Side-chain swaps in a nanobody against a Chloroflexota ferredoxin domain protein

The target was a (2Fe-2S) ferredoxin domain-containing protein from Chloroflexota, or possibly one domain of it: MTDETNEDLSEARAEAERRGVGDYGRHVFICTGPDCTTPEEGTAAWTRLKRAVGELNARDDEPPIYRTKVGCLRICESGPVAVVYPEGRWYAGLDPEALDRVIAEDLGEGRPVPEHLIGENPLSLED

The binder began as this nanobody: DVQLVESGGGLVQPGGSLRLSCAASESIADIYALAWYRQGPGEQRELVAVILDSGYATYADSVKGRFTISRDNAKNMVYLLMSNLRPEDTAVYYCNRMNQGPWGQGTQVTVSS

Computed backbone of the complex, before any changes:
Amino acid sequence: MTDETNEDLSEARAEAERRGVGDYGRHVFICTGPDCTTPEEGTAAWTRLKRAVGELNARDDEPPIYRTKVGCLRICESGPVAVVYPEGRWYAGLDPEALDRVIAEDLGEGRPVPEHLIGENPLSLED
Amino acid sequence: DVQLVESGGGLVQPGGSLRLSCAASESIADIYALAWYRQGPGEQRELVAVILDSGYATYADSVKGRFTISRDNAKNMVYLLMSNLRPEDTAVYYCNRMNQGPWGQGTQVTVSS
């Protein structure tokens, strides 16, 4: 008997739809785990990123940005570390000033921030 | 709802300077980002400059080095200092919370010899 299997997933599907899964244009992941950064730095970075993405997503005429806090991005050096997709731009050393630069220049305007860029791996289904 | 009112526009010769002001109806201290936009004749509105609550500012390439955005949270003001003005800077200038409507009436800047 599996009546509850589809109903269990129906709540998750509804939440995914409410969050805009399927409708966003960019996705930023930020590592706040203990091997990446200190708890204080990680919490500050996540809190700042949440506020910034909320403001950016309130803009008219722009696809939303989805944000995810992760425990590890496997770059355990000079955290916080973040990656922005689909551009595949990887950033490190995201102290408050550096994070604001990435937010304003990349998340806001689509420009890379070379001073903190540690790698690029764009994702494209067309190529 | 924060209302933003632009002022300080005018007619200026090429190479001249102007300072635009943006007065807010409420405190801007908690507003993450404030921006200046402009719309020239027959053009779409374009972003000119952004300033974050941290003081970090970024600029469109066409104005970088000539324009400076600033904010004074104590006075609830945002400013745009424009120098070395060019005819292509002619536009209606708007202050806004990062394209989050509603838009004010703007202030006209005309750069003409």
């Amino acid at each position: 008997m599996t009546d509850e299997t589809n109903e269990d997933l129906s709540e998750a599907r509804a939440e995914a739809e409410r969050r805009g899964v399927g409708d966003y244009g960019r996705h930023v992941f930020i590592c706040t785990g203990p091997d990446c950064t200190t708890p204080e730095e990680g919490t500050a970075a996540w809190t700042r990123l949440k506020r910034a993405v909320g403001e950016l997503n309130a803009r008219d005429d722009e696809p939303p940005i989805y944000r995810t806090k992760v425990g590890c991005l496997r770059i355990c050096e000079s955290g916080p570390v973040a990656v922005v997709y689909p551009e595949g731009r990887w950033y490190a050393g995201l102290d408050p000033e550096a994070l604001d630069r990435v937010i304003a220049e990349d998340l806001g305007e689509g420009r890379p921030v070379p001073e903190h860029l540690i790698g690029e791996n764009p994702l494209s289904l067309e190529d | 709802d924060v209302q933003l009112v632009e002022s300080g526009g005018g007619l200026v010769q090429p190479g001249g300077s102007l300072r635009l002001s943006c007065a807010a109806s409420e405190s801007i201290a908690d507003i993450y980002a404030l921006a200046w936009y402009r719309q020239g004749p027959g053009e779409q509105r374009e972003l000119v400059a952004v300033i974050l609550d941290s003081g970090y500012a970024t600029y469109a390439d066409s104005v970088k080095g000539r324009f400076t955005i600033s904010r004074d949270n104590a006075k609830n003001m945002v400013y745009l200092l424009m120098s070395n003005l060019r005819p292509e800077d002619t536009a209606v200038y708007y202050c806004n919370r990062m394209n989050q409507g509603p838009w004010g009436q703007g202030t006209q800047v005309t750069v003409s010899s």

The site was mostly helical. One stretch of the target presented Arg48, Arg51, Glu55 and Leu56, followed by a loop bearing Arg59. Another set the acidic Asp100, Glu105 and Glu109 among Ile103, Ala104 and Gly108. Numbering is sequential along each chain, without an antibody scheme.

All structures and binding effects described here were computed, not measured. Each step applied swaps to the reference, the best design so far, initially the starting nanobody.

The first step was D30Y+Y32L+Y56R. In the binder's CDR1, Asp30 made a backbone hydrogen bond to target Arg51, and Tyr32 lay against target Arg48, Arg51, Ala52, Glu55 and Ile103. In CDR2, Tyr56 touched target Arg101, Ala104 and Glu105. Predicted binding was greatly reduced, and no reliable pose emerged. Leucine may have filled the ring's place poorly, though any of the swaps could have been responsible.

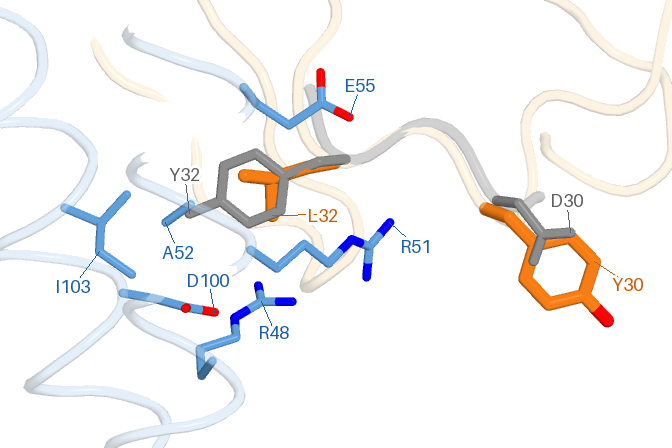
Y32L and D30Y are shown with old side chains in gray, new ones in orange, and target residues including Arg51 and Glu55 in blue. The close-ups each come from a single predicted structure, whose polar contacts are dashed; only those that persist from model to model count as bonds in the text.

R97F+N99F+Q100K altered CDR3, where Arg97 formed a salt bridge with target Glu55, Asn99 hydrogen-bonded to the backbone of target Asp60, and Gln100 bonded to Glu55. The set was predicted to diminish binding sharply. The model could not place this variant with confidence, but phenylalanine cannot form a salt bridge, a plausible cost.

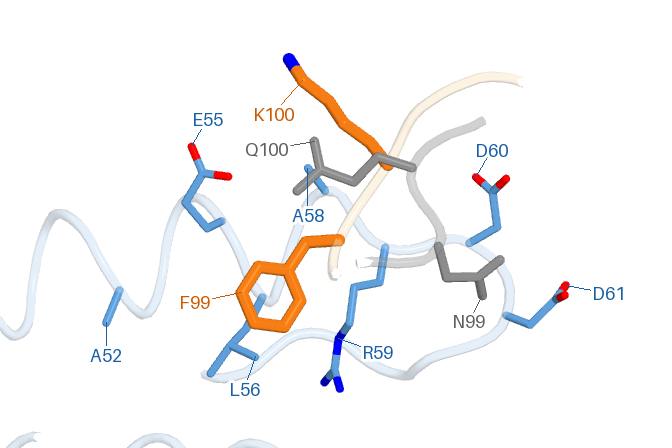
N99F and Q100K are overlaid on the earlier pose near target Glu55, Arg59 and Asp60.

Y32K+R97K+G101A replaced the binder's CDR1 tyrosine, its arginine paired with target Glu55, and a glycine that grazed target Asp60. Predicted binding fell steeply, leaving the pose uncertain. Lysine at position 32 would bring positive charge near target Arg48 and Arg51, probably an unwelcome pairing.

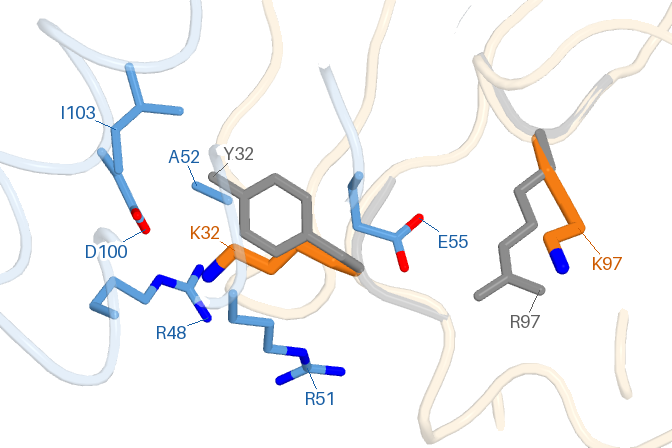
Y32K and R97K are laid onto the earlier pose beside target Arg48, Arg51 and Glu55.

In Y32F+M98F+N99H, the same tyrosine changed along with binder Met98, which rested on target Arg59, and Asn99, the partner of target Asp60. Predicted binding was improved, and this design became the reference. Binder Phe32 kept all the tyrosine's packing partners, so the hydroxyl appeared dispensable. Phe98 reached target Leu56, Gly108 and Glu109, while His99 lay against target Arg59 and hydrogen-bonded to Glu109. The new nonpolar packing and hydrogen bond may together have outweighed the lost bonds from binder Asn99 and Gln100, although no swap was tested alone.

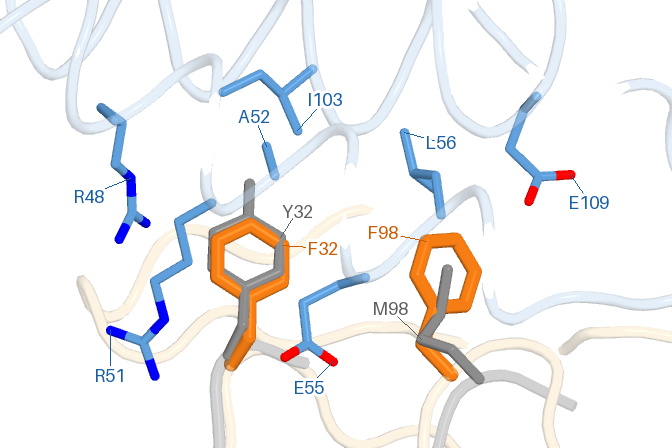
Y32F and M98F appear with target Arg51, Leu56, Ile103 and Glu109.

L52Q+D53E+S54E turned to CDR2. There Leu52 leaned on target Asp100, Ser54 hydrogen-bonded to it, and Asp53 formed salt bridges with target Arg48 and Arg51. Predicted binding dropped far below that of the new reference. No dependable pose resulted, but repulsion between binder Glu54 and target Asp100 was a reasonable suspect.

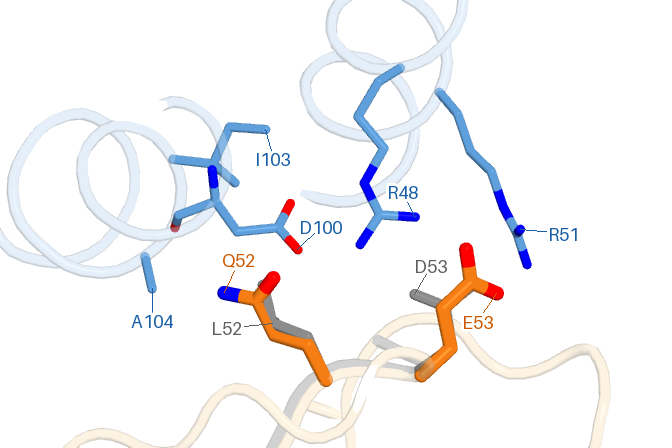
L52Q and D53E are superimposed on the earlier pose with target Arg48, Arg51 and Asp100.

S54D+Y56N+T58I changed that serine and two neighbours in the binder: Tyr56, which now covered target Asp100, Arg101 and Ala104 and bonded to Glu105, and Thr58, which bonded to target Glu105 and Arg111. The swaps were predicted to diminish binding greatly. Binder Asp54 gained a salt bridge to target Arg48 but sat close to the like charge of Asp100. Asn56 bonded to that same target aspartate, and Ile58 offered only packing. Repulsion and the missing ring probably cost more than the new contacts returned.

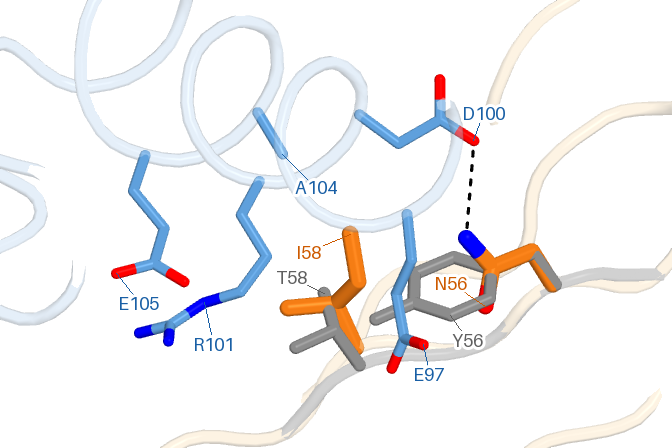
T58I and Y56N are seen near target Asp100, Arg101 and Glu105, with the old binder laid onto the new pose.

D53T+T58I+Y59E involved the binder's bridging Asp53, its hydrogen-bonding Thr58, and Tyr59, which only brushed target Arg111. A large reduction in predicted binding followed, with no trustworthy pose. Removing the carboxylate that served target Arg48 and Arg51 was one likely cause.

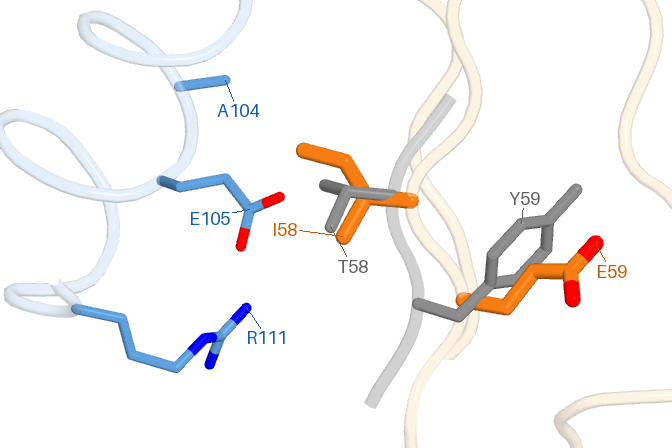
T58I and Y59E are drawn with target Ala104, Glu105 and Arg111.

With D30N+L52I+Y56L, the swaps fell on binder residues touching, respectively, target Arg51, Asp100 and the patch around Arg101. Predicted binding was much reduced. Binder Asn30 and Ile52 kept their predecessors' contacts, but the new leucine missed target Ala104 and Glu105. Elsewhere, binder Phe32 left target Arg51, and binder Thr58 and His99 lost their bonds to target Glu105 and Glu109, suggesting a general loosening.

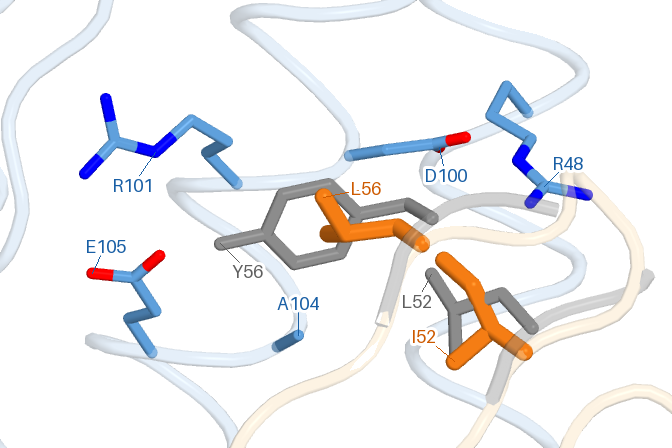
Y56L and L52I are shown by target Asp100, Arg101 and Ala104.

Y56N+T58H+H99Y exchanged both binder residues bonded to target Glu105, along with the histidine bonded to target Glu109. Predicted binding was reduced, though less severely than in the preceding step. Binder Asn56 bonded to target Asp100, while His58 kept the Glu105 bond and covered target Arg101 and Ala104, perhaps partly replacing the lost tyrosine. Binder Tyr99 still met target Arg59 but made no bond to Glu109, which may have contributed to the decline.

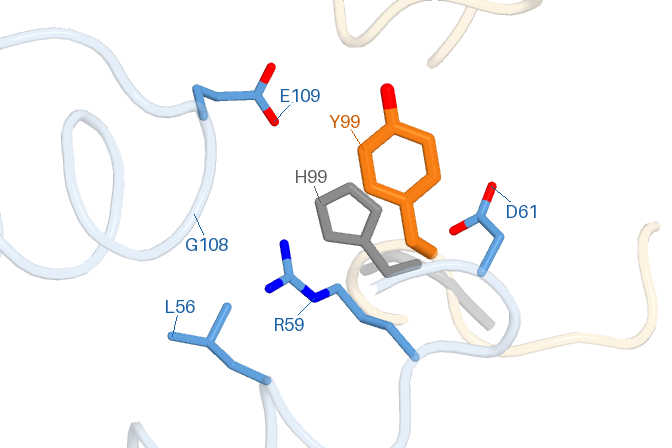
H99Y appears among target Arg59, Gly108 and Glu109.

L52R+Y56W+Y59F modified the binder's leucine on target Asp100, its tyrosine over target Arg101 and its peripheral tyrosine near target Arg111. The model predicted much weaker binding and settled on no clear pose. Arginine might have been expected to suit the aspartate, but it or the tryptophan may have been too bulky.

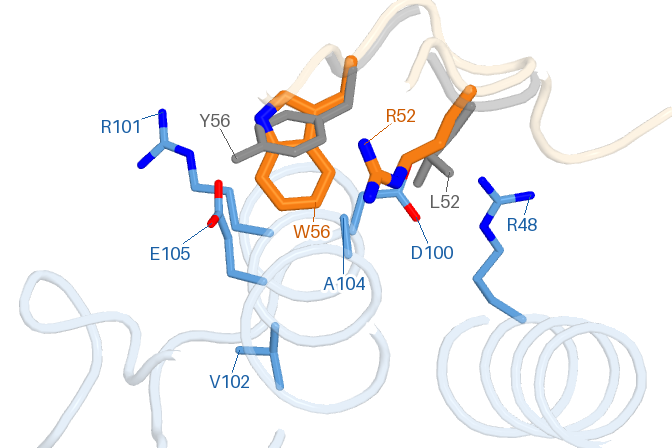
Y56W and L52R are placed on the earlier pose beside target Asp100, Arg101 and Glu105.

Next came L52Y+D53E+Y56F, at binder positions facing target Asp100, the Arg48 and Arg51 pair, and the Arg101 patch. This combination was predicted to diminish binding heavily. Binder Glu53 kept the salt bridges and Tyr52 reached target Ala104, but the pose shifted. Binder Phe32 slid off both target arginines, framework Leu47 left target Glu109, and Phe56 touched only target Arg101. The larger residues at 52 and 53 plausibly displaced the nanobody.

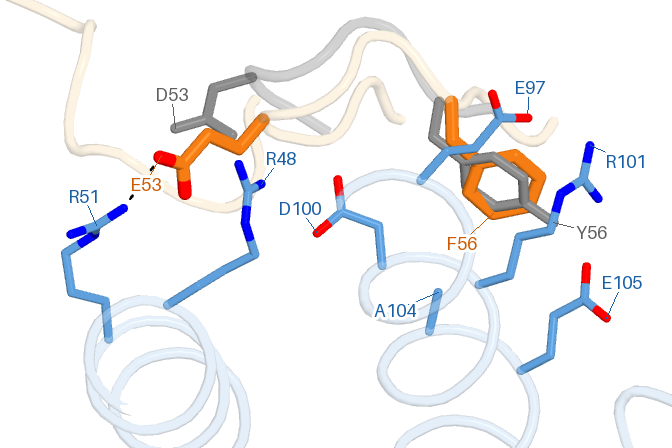
Y56F and D53E are pictured with target Arg48, Arg51 and Arg101.

S54W+Y56E+F98L replaced the binder's serine bonded to target Asp100, its tyrosine bonded to target Glu105 and its phenylalanine on target Leu56. Predicted binding suffered a large loss. Without a credible pose the cause remained open, although binder Glu56 would have faced an already acidic surface.

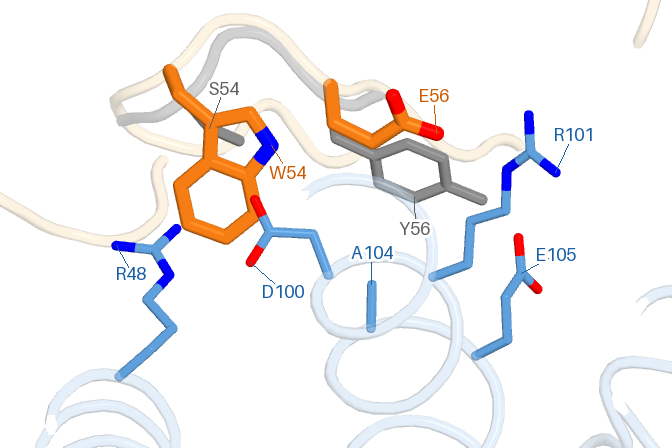
Y56E and S54W are overlaid on the earlier pose near target Asp100 and Glu105.

F32S+F98R+Q100R exchanged the binder's rings against target Ile103 and Leu56, plus Gln100, by now only skimming target Glu55 and Ala58. Binding was predicted to be far weaker, and the complex could not be modelled reliably. The loss of two broad nonpolar side chains was the simplest explanation.

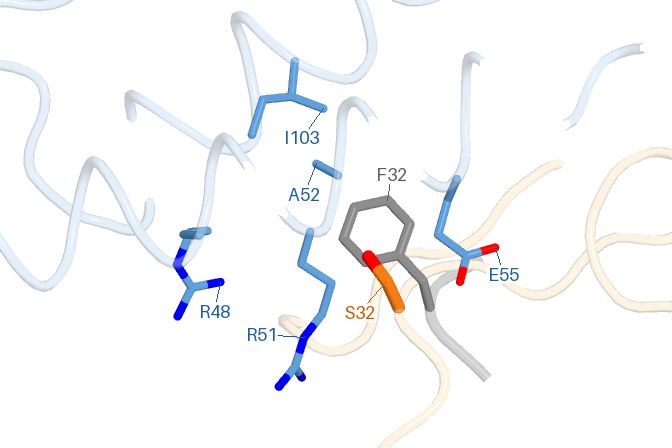
F32S is shown amid target Arg48, Arg51, Ala52, Glu55 and Ile103.

I31Y+D53Y+F98Y put tyrosines in place of binder Ile31, at the fringe of target Arg51, the salt-bridging Asp53, and Phe98 on target Leu56. Predicted binding was strongly reduced. Binder Tyr31 found no steady partner, while Tyr98 stayed on target Leu56 and bonded to Glu109. Binder Tyr53 hydrogen-bonded to target Arg51, but the salt bridges disappeared, as did the backbone bond from binder Asp30. A neutral hydroxyl seemed a poor substitute for the charge.

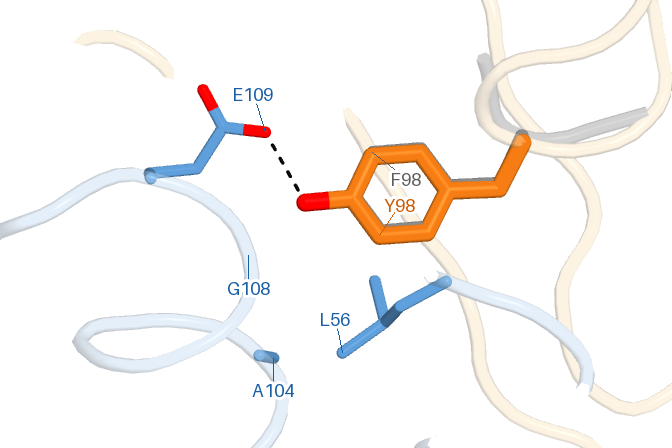
F98Y is drawn beside target Leu56, Ala104, Gly108 and Glu109.

F32I+S54D+T58N changed the binder's CDR1 ring and the hydroxyl groups bonded to target Asp100 and Glu105. The result was a steep fall in predicted binding and an unresolved pose. Binder Asp54 may again have met the like charge of target Asp100, and branched isoleucine may have fitted less well than a flat ring.

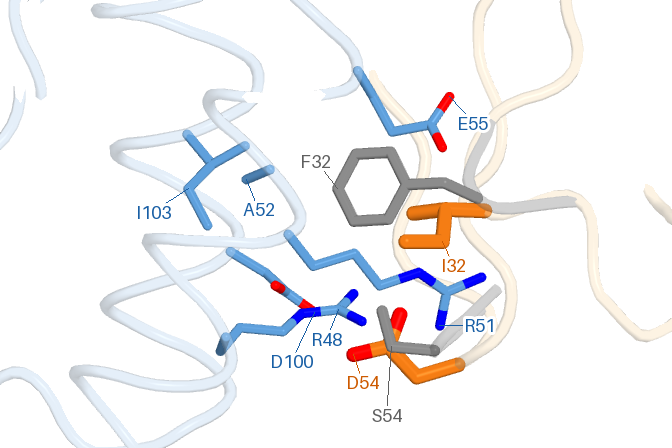
F32I and S54D are set on the earlier pose with target Arg48, Asp100 and Ile103.

In D53Y+S54R+H99Q, the outgoing binder residues had engaged target Arg48 and Arg51, Asp100, and Arg59 and Glu109, respectively. These swaps were predicted to diminish binding severely, and no convincing pose was found. Any attraction between binder Arg54 and target Asp100 apparently failed to offset the other changes, including the loss of Asp53.

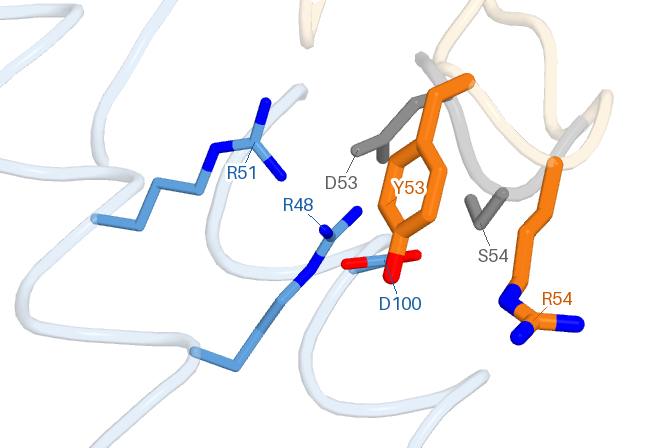
S54R and D53Y are superimposed on the earlier pose by target Arg48, Arg51 and Asp100.

Y56F+A57T+T58S altered binder Tyr56 and Thr58, both bonded to target Glu105, and the intervening Ala57, which had no steady contact. The step was predicted to boost binding, and the design became the reference. Binder Phe56 lay against target Glu97, Asp100 and Arg101, and Ser58 kept the bond to target Glu105 but not to Arg111. Binder Thr57 found no regular partner, while Phe98 picked up target Ala104. Better seating of the rings may explain the gain. Y56F had also appeared in the variant whose pose shifted, so its value may depend on its neighbours.

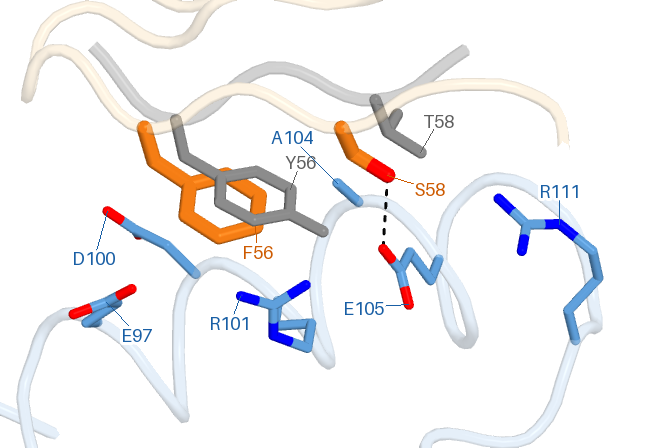
Y56F and T58S appear with target Glu97, Asp100, Arg101 and Glu105.

That design was the best overall, carrying Y32F+Y56F+A57T+T58S+M98F+N99H. Its interface was modelled with confidence, and its predicted binding was greatly improved over the start: DVQLVESGGGLVQPGGSLRLSCAASESIADIFALAWYRQGPGEQRELVAVILDSGFTSYADSVKGRFTISRDNAKNMVYLLMSNLRPEDTAVYYCNRFHQGPWGQGTQVTVSS

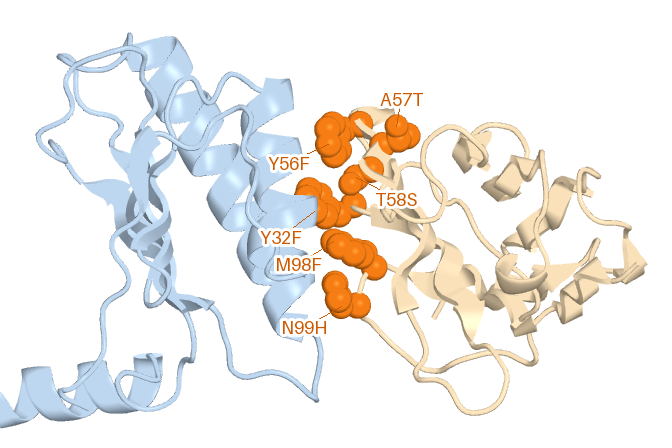
The whole final complex shows the target in pale blue, the binder in pale orange, and side chains that differ from the start as orange spheres.

For this target, the predictions favored three phenylalanines on the binder: Phe32 against target Ala52, Ile103 and the surrounding charged side chains, Phe56 over target Asp100 and Arg101, and Phe98 on target Leu56, Ala104 and Gly108. Around them, they favored matched polar partners, with binder Asp53 for target Arg48 and Arg51, Arg97 for target Glu55, His99 for target Glu109, and small hydroxyl residues at 54 and 58 for target Asp100 and Glu105. Because swaps always came in groups, each preference remains an inference. The changes the predictions argued against were removing a ring at binder position 32, 56 or 98, neutralizing Asp53, replacing Leu52, and putting acidic or bulky side chains at 54, beside target Asp100.